# Minibinder contacts on a Bradymonadales phosphatase-domain protein

The surface covered by this binder is a hydrophobic patch where two β-strands meet a short helix, bordered by charged side chains and an N-terminal loop. It belongs to a phosphotyrosine protein phosphatase I domain-containing protein from Bradymonadales. All structures and binding effects here are computed, not measured, and may be mistaken.

Target sequence: MSTMTNKSKTRRIVFVCSGNICRSPLAEAMAKPMLEERGIPAVVISAGTLGLQGRSAAANSVTVAGEVGIDLEGHRSQGVSIPLMRMADHIVVMAPRHEAELVGKDRGLTGKIVRLWEYLDEDLDHIPDPVGQDVETFRVMRDRVQEALERWIGKL

Starting binder, with 65 residues and two helices: NKYDEEIEQLLESMKKELKEIEKYAKEAKNDPEALEYLKVSIFWLNQLFKRLLEVVKMKIEEEKQ

A model of the two together, with the target as the first chain:
Amino acid sequence: MSTMTNKSKTRRIVFVCSGNICRSPLAEAMAKPMLEERGIPAVVISAGTLGLQGRSAAANSVTVAGEVGIDLEGHRSQGVSIPLMRMADHIVVMAPRHEAELVGKDRGLTGKIVRLWEYLDEDLDHIPDPVGQDVETFRVMRDRVQEALERWIGKL
Amino acid sequence: NKYDEEIEQLLESMKKELKEIEKYAKEAKNDPEALEYLKVSIFWLNQLFKRLLEVVKMKIEEEKQ
């Protein structure tokens, strides 16, 4: 088919939220098949600004992911760090505070920030955190993440 | 074909990461901050290795068709 050398390097994508429990684990897992479907070589992880280590995804995130064929049972939370972010190609954040925390520590990260909510048709200024709320709130978060990812990845 | 291209790209990325790991390991003898970079570089190499295994598995499954 294409015999020309088409050497796109494997992209390193990090999804960031506060806890790495509700939003970013789901974004990580949803992005993988989307990137593969478009033939975009990538390694995808997620991390949280609160620095929680080894925690499972929220029960409701596991539930709503399962409804769309995604298994989050193996997710374990991790914290952000500056070396982790510096080595990434794209840092996808769920809210302005995530960006502010990262860029406040290293302004060189500014060019890597992707503000996920900006890819929604809705006029939102962040992806709302569903923590502590019912499963329907988690479904709304899931659908927003899916829509935003489809649009962002579609432009890569 | 597309799996072969991705495998090649992954191997190239892993080679580059191994060179970075060697560099950070050397720097860490005299610079404690480099030790954190060494840890993170190993983490990213592990992610590249996991993806390589996934791609190889997909190629194996496709060839069973």

Each round makes substitutions in the baseline, the best design so far, beginning with the starting binder.

## Helix 1 and the entry to the target's first strand

Round 1 tests Ser13Glu in binder helix 1, where the serine only grazes target Thr10. The variant is predicted to bind better. Glu13 rests against Thr10 and hydrogen-bonds to both its side chain and its backbone, while binder Gln9 gains contact with target Lys9. The longer side chain probably reaches partners that serine cannot. Ser13Glu joins the baseline.

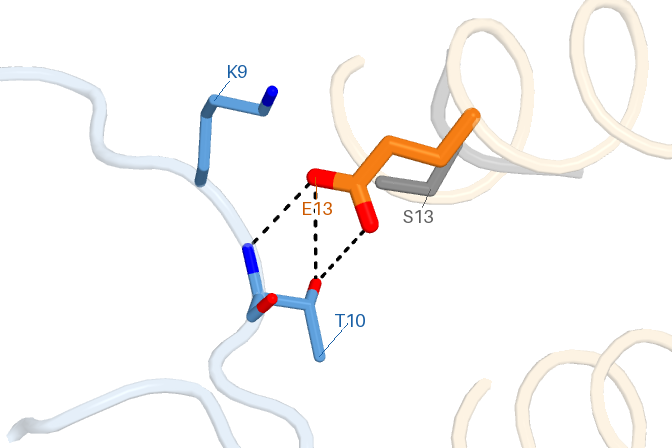
Ser13Glu beside target Lys9 and Thr10, with the old side chain in gray, the new one in orange and target residues in blue. The close-ups each come from a single predicted structure, whose polar contacts are dashed; the discussion ignores those that don't recur across predictions.

Round 2 makes Glu17Gln, replacing a glutamate that forms a salt bridge with target Arg12. Relative to the baseline, predicted binding is about unchanged. Gln17 hydrogen-bonds to Arg12, and binder Glu13 leaves target Thr10 to take over the salt bridge, which may compensate for the missing charge. The baseline keeps Glu17.

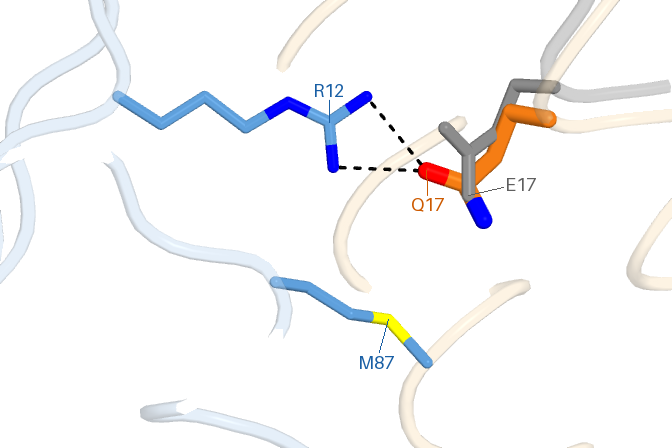
Glu17Gln with target Arg12 and Met87.

## The target's short helix and N-terminal loop

In round 3, Tyr37Glu replaces a helix 2 tyrosine that lies across target Pro83 and Met87 and hydrogen-bonds to target Arg86. The binder's modelled hold loosens. Glu37 retains only the Pro83 contact and forms no salt bridge with Arg86. Tyrosine seems to suit this edge because it combines a broad nonpolar ring with a polar tip, and it stays.

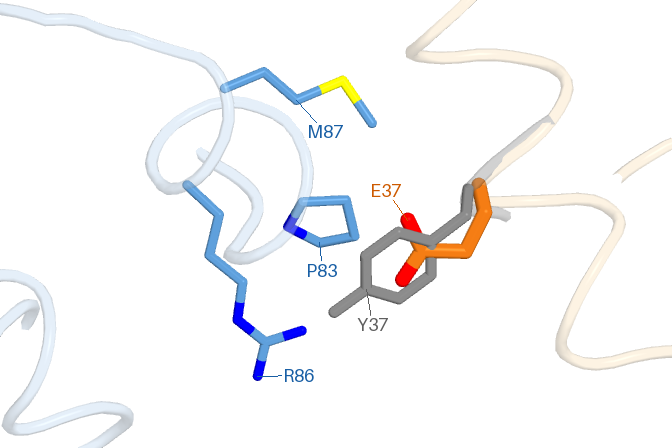
Tyr37Glu with target Pro83, Arg86 and Met87.

Round 4 tests Glu5His near the start of helix 1, where the glutamate touches target Met4. By prediction, the variant may well bind as tightly as the baseline. His5 leans on target Ser8 instead, apparently trading one peripheral contact for another of similar worth. The substitution is not carried forward.

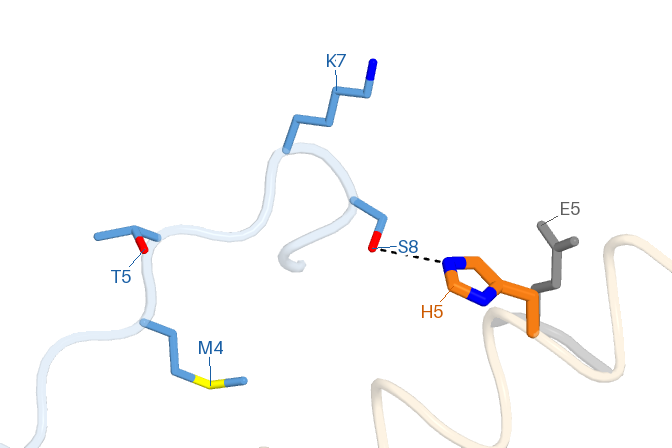
Glu5His with target Met4, Thr5, Lys7 and Ser8.

Round 5 combines Leu10Glu/Val40Leu. Binder Leu10 touches target Thr10, while binder Val40 nestles among target Pro83, Leu84 and Met87. The pair is a large predicted loss for binding and is dropped. Glu10 hydrogen-bonds to Thr10 and Leu40 keeps the valine's partners, but other contacts shift: binder Phe43 and Trp44, for example, lose target Leu84 and Val14, respectively. The larger leucine may displace helix 2, though this round cannot separate the substitutions.

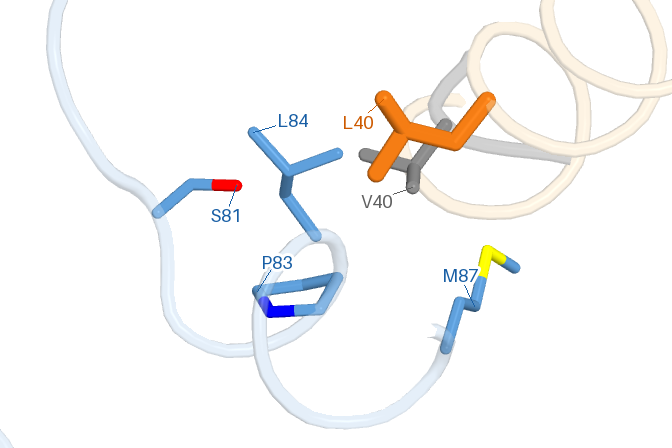
Val40Leu with target Ser81, Pro83, Leu84 and Met87.

## The target's strands and their flanks

Round 6 makes Glu13Asp/Arg51His. Binder Glu13 hydrogen-bonds to target Thr10, and binder Arg51 forms a salt bridge with target Glu36 while lying against target Val43. This variant is computed to bind worse. Asp13 preserves the hydrogen bonds without the close packing, and His51 keeps Val43 but loses the salt bridge. Shorter reach at either position, or the lost positive charge, could be responsible. Neither substitution is kept.

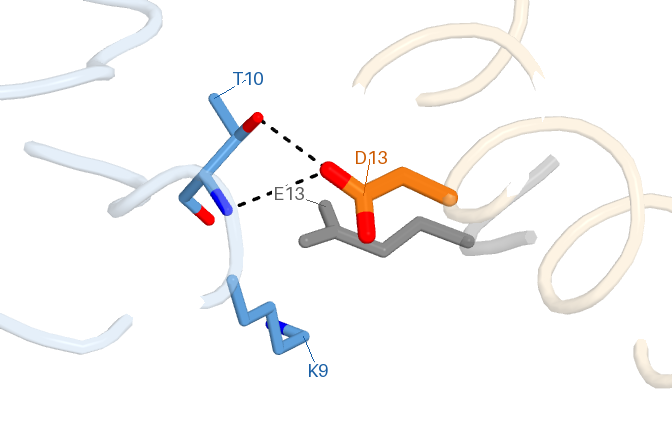
Glu13Asp with target Lys9 and Thr10.

In round 7, Glu6Asp/Phe43Thr changes a glutamate that touches target Pro41 and a phenylalanine that covers target Ile45 and Leu84. Predicted binding deteriorates, so the baseline stands. Asp6 has no lasting contact, Thr43 merely brushes Ile45, and binder Gln9 and Leu10 lose contacts with the target's N-terminal loop. Both replacements look too short for their sites, but their separate costs are unknown.

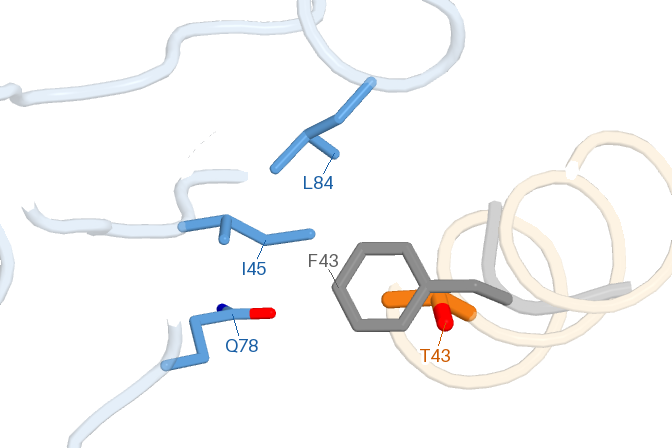
Phe43Thr with target Ile45, Gln78 and Leu84.

Round 8 tests Phe43Asn alone, again removing the ring from target Ile45 and Leu84. The computed hold on the target weakens. Asn43 makes only glancing contact with target Ile45 and Gln78. As no other contacts change, the likely cause is that a small polar side chain leaves this hydrophobic surface poorly covered. Phe43 remains in the baseline.

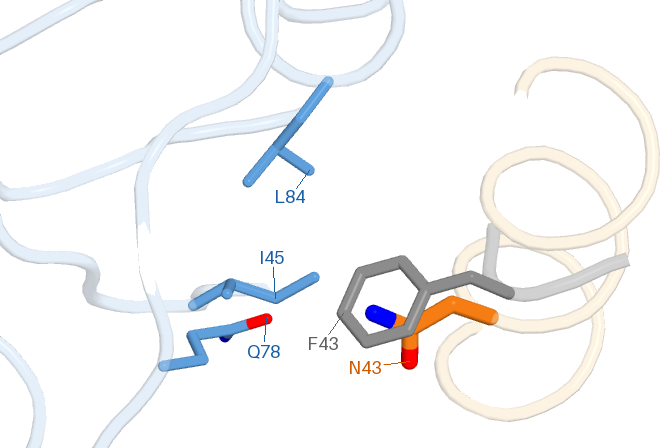
Phe43Asn with target Ile45, Gln78 and Leu84.

Round 9 pairs Glu5Pro/Gln47Glu. Binder Glu5 touches target Met4, and binder Gln47 lies over target Val43 and Ile45. The variant is expected to bind far less tightly than the baseline and is set aside. Pro5 finds no stable partner, Glu47 loses Ile45, and binder Glu6, Leu10 and Trp44 also shed contacts. Proline may disturb helix 1, and a charge against nonpolar strand residues may be costly; either or both could matter.

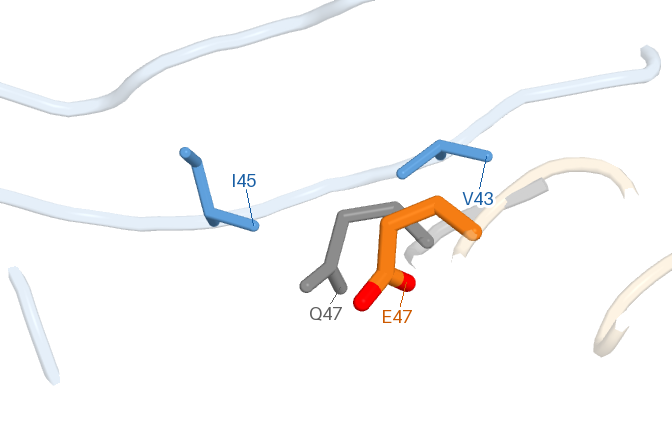
Gln47Glu with target Val43 and Ile45.

In round 10, Gln9His replaces a glutamine running alongside target Ser8 and Lys9. The substitution is a predicted loss for binding and is not kept. His9 touches only Ser8, and binder Glu13 swings from target Thr10 to Arg12. That swing came without a net penalty in round 2, so a poorer fit of the ring against the loop may be the better explanation.

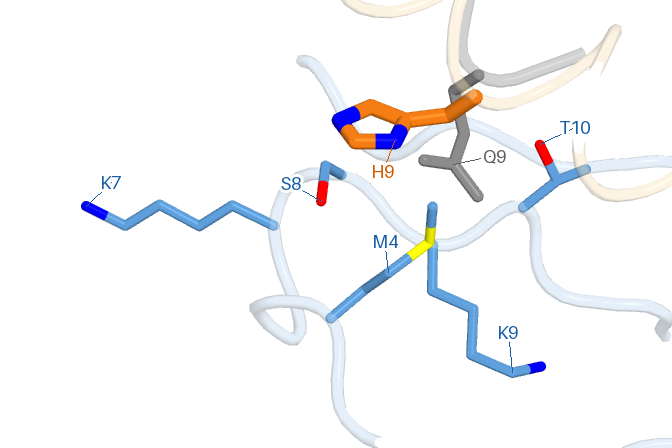
Gln9His with target Met4, Lys7, Ser8, Lys9 and Thr10.

## Helix 2 around target Leu84

Round 11 isolates Val40Leu, at the binder position facing target Pro83, Leu84 and Met87. The variant is predicted to bind far worse. Leu40 touches the same residues, but binder Trp44 loses target Ala88. The contacts change little for so large an effect; plausibly the extra bulk keeps the neighboring tryptophan from seating fully. Val40Leu could thus account for round 5, leaving the effect of Leu10Glu unresolved. The baseline is unchanged.

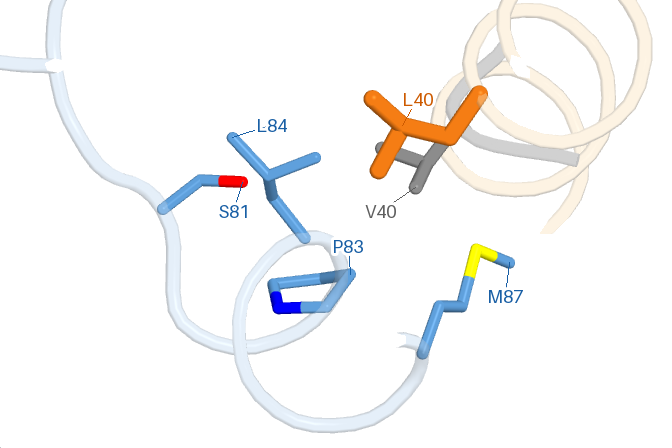
Val40Leu on its own, with target Ser81, Pro83, Leu84 and Met87.

Round 12 makes Val40Lys/Arg51Asp, changing the same valine and the arginine that meets target Glu36 and Val43. Predicted binding deteriorates sharply, and the pair is dropped. The variant cannot be placed reliably on the target, so its contacts are unknown. On chemical grounds, Lys40 would push a long, charged side chain into a tight site, and Asp51 could repel Glu36.

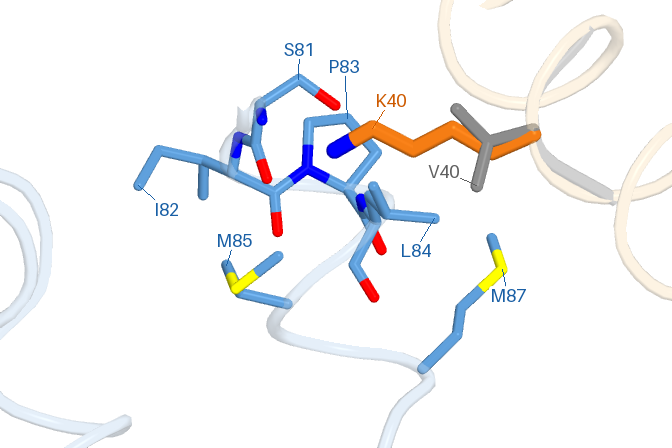
Val40Lys, with the variant laid onto the earlier design's pose, beside target residues including Pro83, Leu84 and Met87.

Round 13 combines Val40Ser/Phe43Tyr. The valine sits against target Pro83, Leu84 and Met87, and the phenylalanine against target Ile45 and Leu84. The binder's modelled hold tightens. Both new residues keep those partners, while Ser40 adds a hydrogen bond to the Leu84 backbone and Tyr43 touches and hydrogen-bonds to target Gln78. Binder Trp44 also gains a hydrogen bond to the Leu84 backbone, and binder Ser41 meets Met87.

The small serine may let helix 2 settle closer, while tyrosine preserves the aromatic cover and adds a hydroxyl. Neither is tested alone, so the credit belongs to the pair, and both join the baseline.

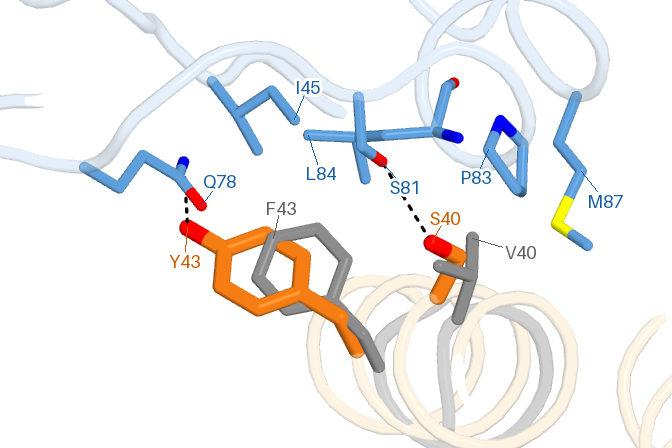
Val40Ser/Phe43Tyr with target Ile45, Gln78, Ser81, Pro83, Leu84 and Met87.

## The rim around target Pro41, Glu36 and Thr10

Round 14 tests Glu5His/Glu6Leu. In this baseline, binder Glu5 just skims target Lys7, and binder Glu6 rests on target Pro41. The variant is expected to bind much less tightly and is not kept. His5 grazes target Ser8 and Leu6 still touches Pro41, but binder Gln9 leaves target Lys9, and binder Glu13 trades its hydrogen bonds with target Thr10 for a salt bridge with target Arg12. Glu5His was neutral on the earlier baseline, which points toward Glu6Leu without proving it.

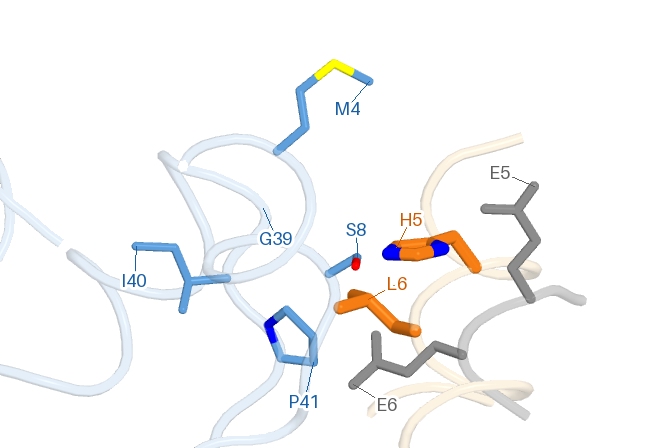
Glu5His/Glu6Leu with target Met4, Ser8, Gly39, Ile40 and Pro41.

In round 15, Met58Lys replaces a methionine that touches target Glu36 from the far end of helix 2. The substitution is roughly binding-neutral in the prediction. Lys58 forms a salt bridge with Glu36, but an exposed ion pair may gain little over the packing and hydration it replaces. Met58 stays.

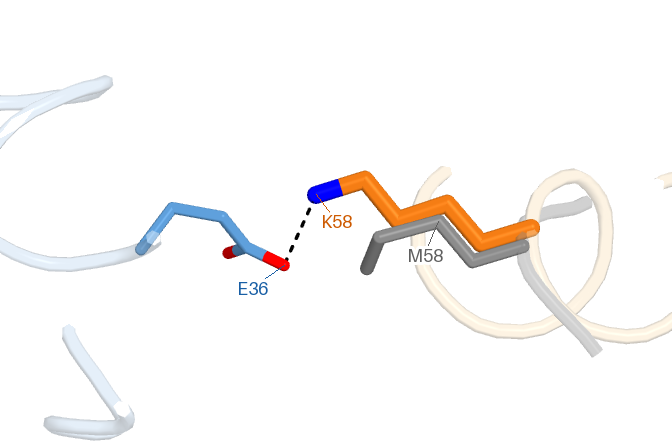
Met58Lys with target Glu36.

Round 16 makes Glu6Thr alone, at the glutamate resting on target Pro41. This variant is computed to bind far worse and is dropped. Thr6 has no persistent contact, binder Glu13 again gives up its hydrogen bonds with target Thr10 for target Arg12, and binder Leu48 loses Thr10. Together with the aspartate and leucine variants, this suggests that position 6 needs both length and negative charge, perhaps to align helix 1 beside the target's basic N-terminal loop.

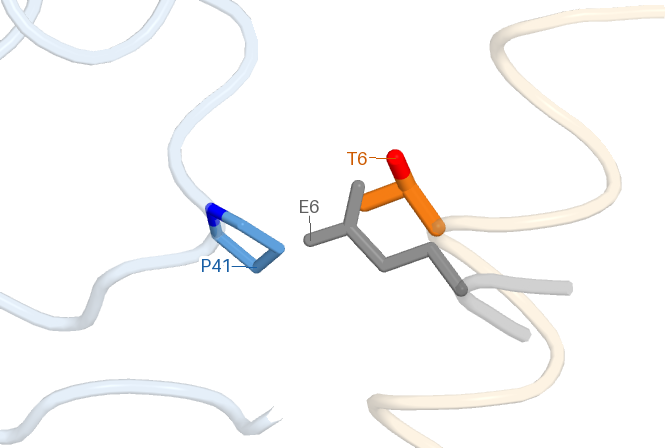
Glu6Thr with target Pro41.

Round 17 pairs Glu8Phe/Leu48Ile. Binder Glu8 has no regular target partner, whereas binder Leu48 touches target Thr10 and Val43. Relative to the baseline, predicted binding declines. Phe8 likewise finds no partner, Ile48 only brushes target Arg12 and Val43, and binder Glu13 moves from Thr10 to Arg12. The β-branched isoleucine probably fills this space less well, although an indirect effect of Glu8Phe remains possible. Neither is kept.

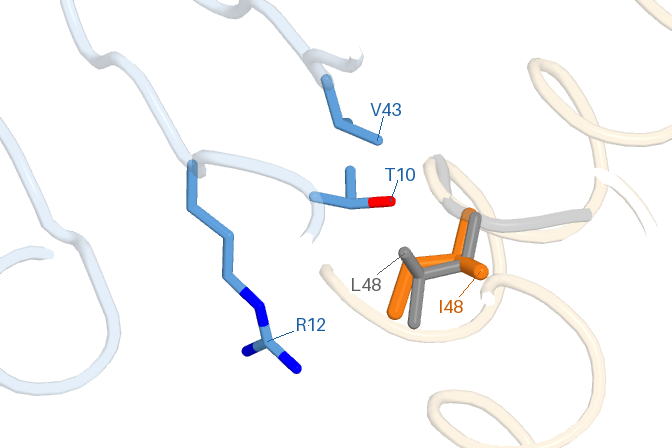
Leu48Ile with target Thr10, Arg12 and Val43.

## The whole interface

The best design overall carries Ser13Glu/Val40Ser/Phe43Tyr. It is predicted to bind far better than the starting binder, and its interface is modelled with confidence.

Final sequence: NKYDEEIEQLLEEMKKELKEIEKYAKEAKNDPEALEYLKSSIYWLNQLFKRLLEVVKMKIEEEKQ

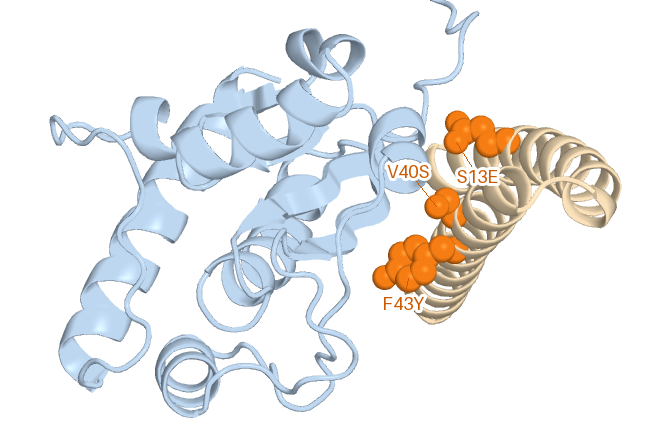
The final complex, with the target in pale blue, the binder in pale orange and the Ser13Glu/Val40Ser/Phe43Tyr side chains as orange spheres.

The predictions favor a helix that covers the target's hydrophobic patch with aromatic rings and adds hydrogen bonds at its edges. Binder Trp44 is central, judging by its contacts, although it is never substituted. Around it, the favored binder residues are Tyr37 against the target's short helix, a small side chain at 40 and an aromatic one at 43, best as Ser40 with Tyr43. Evidence for keeping binder Gln47, Leu48 and Arg51 comes only from paired substitutions.

On helix 1, the predictions favor long polar side chains: Glu6 at target Pro41, Gln9 along the target's N-terminal loop and Glu13 at target Thr10. Binder positions 5, 17 and 58 tolerate histidine, glutamine and lysine, respectively, without predicted benefit. The changes to avoid are extra bulk at 40, loss of the rings at 37 and 43, and shorter or uncharged replacements for Glu6.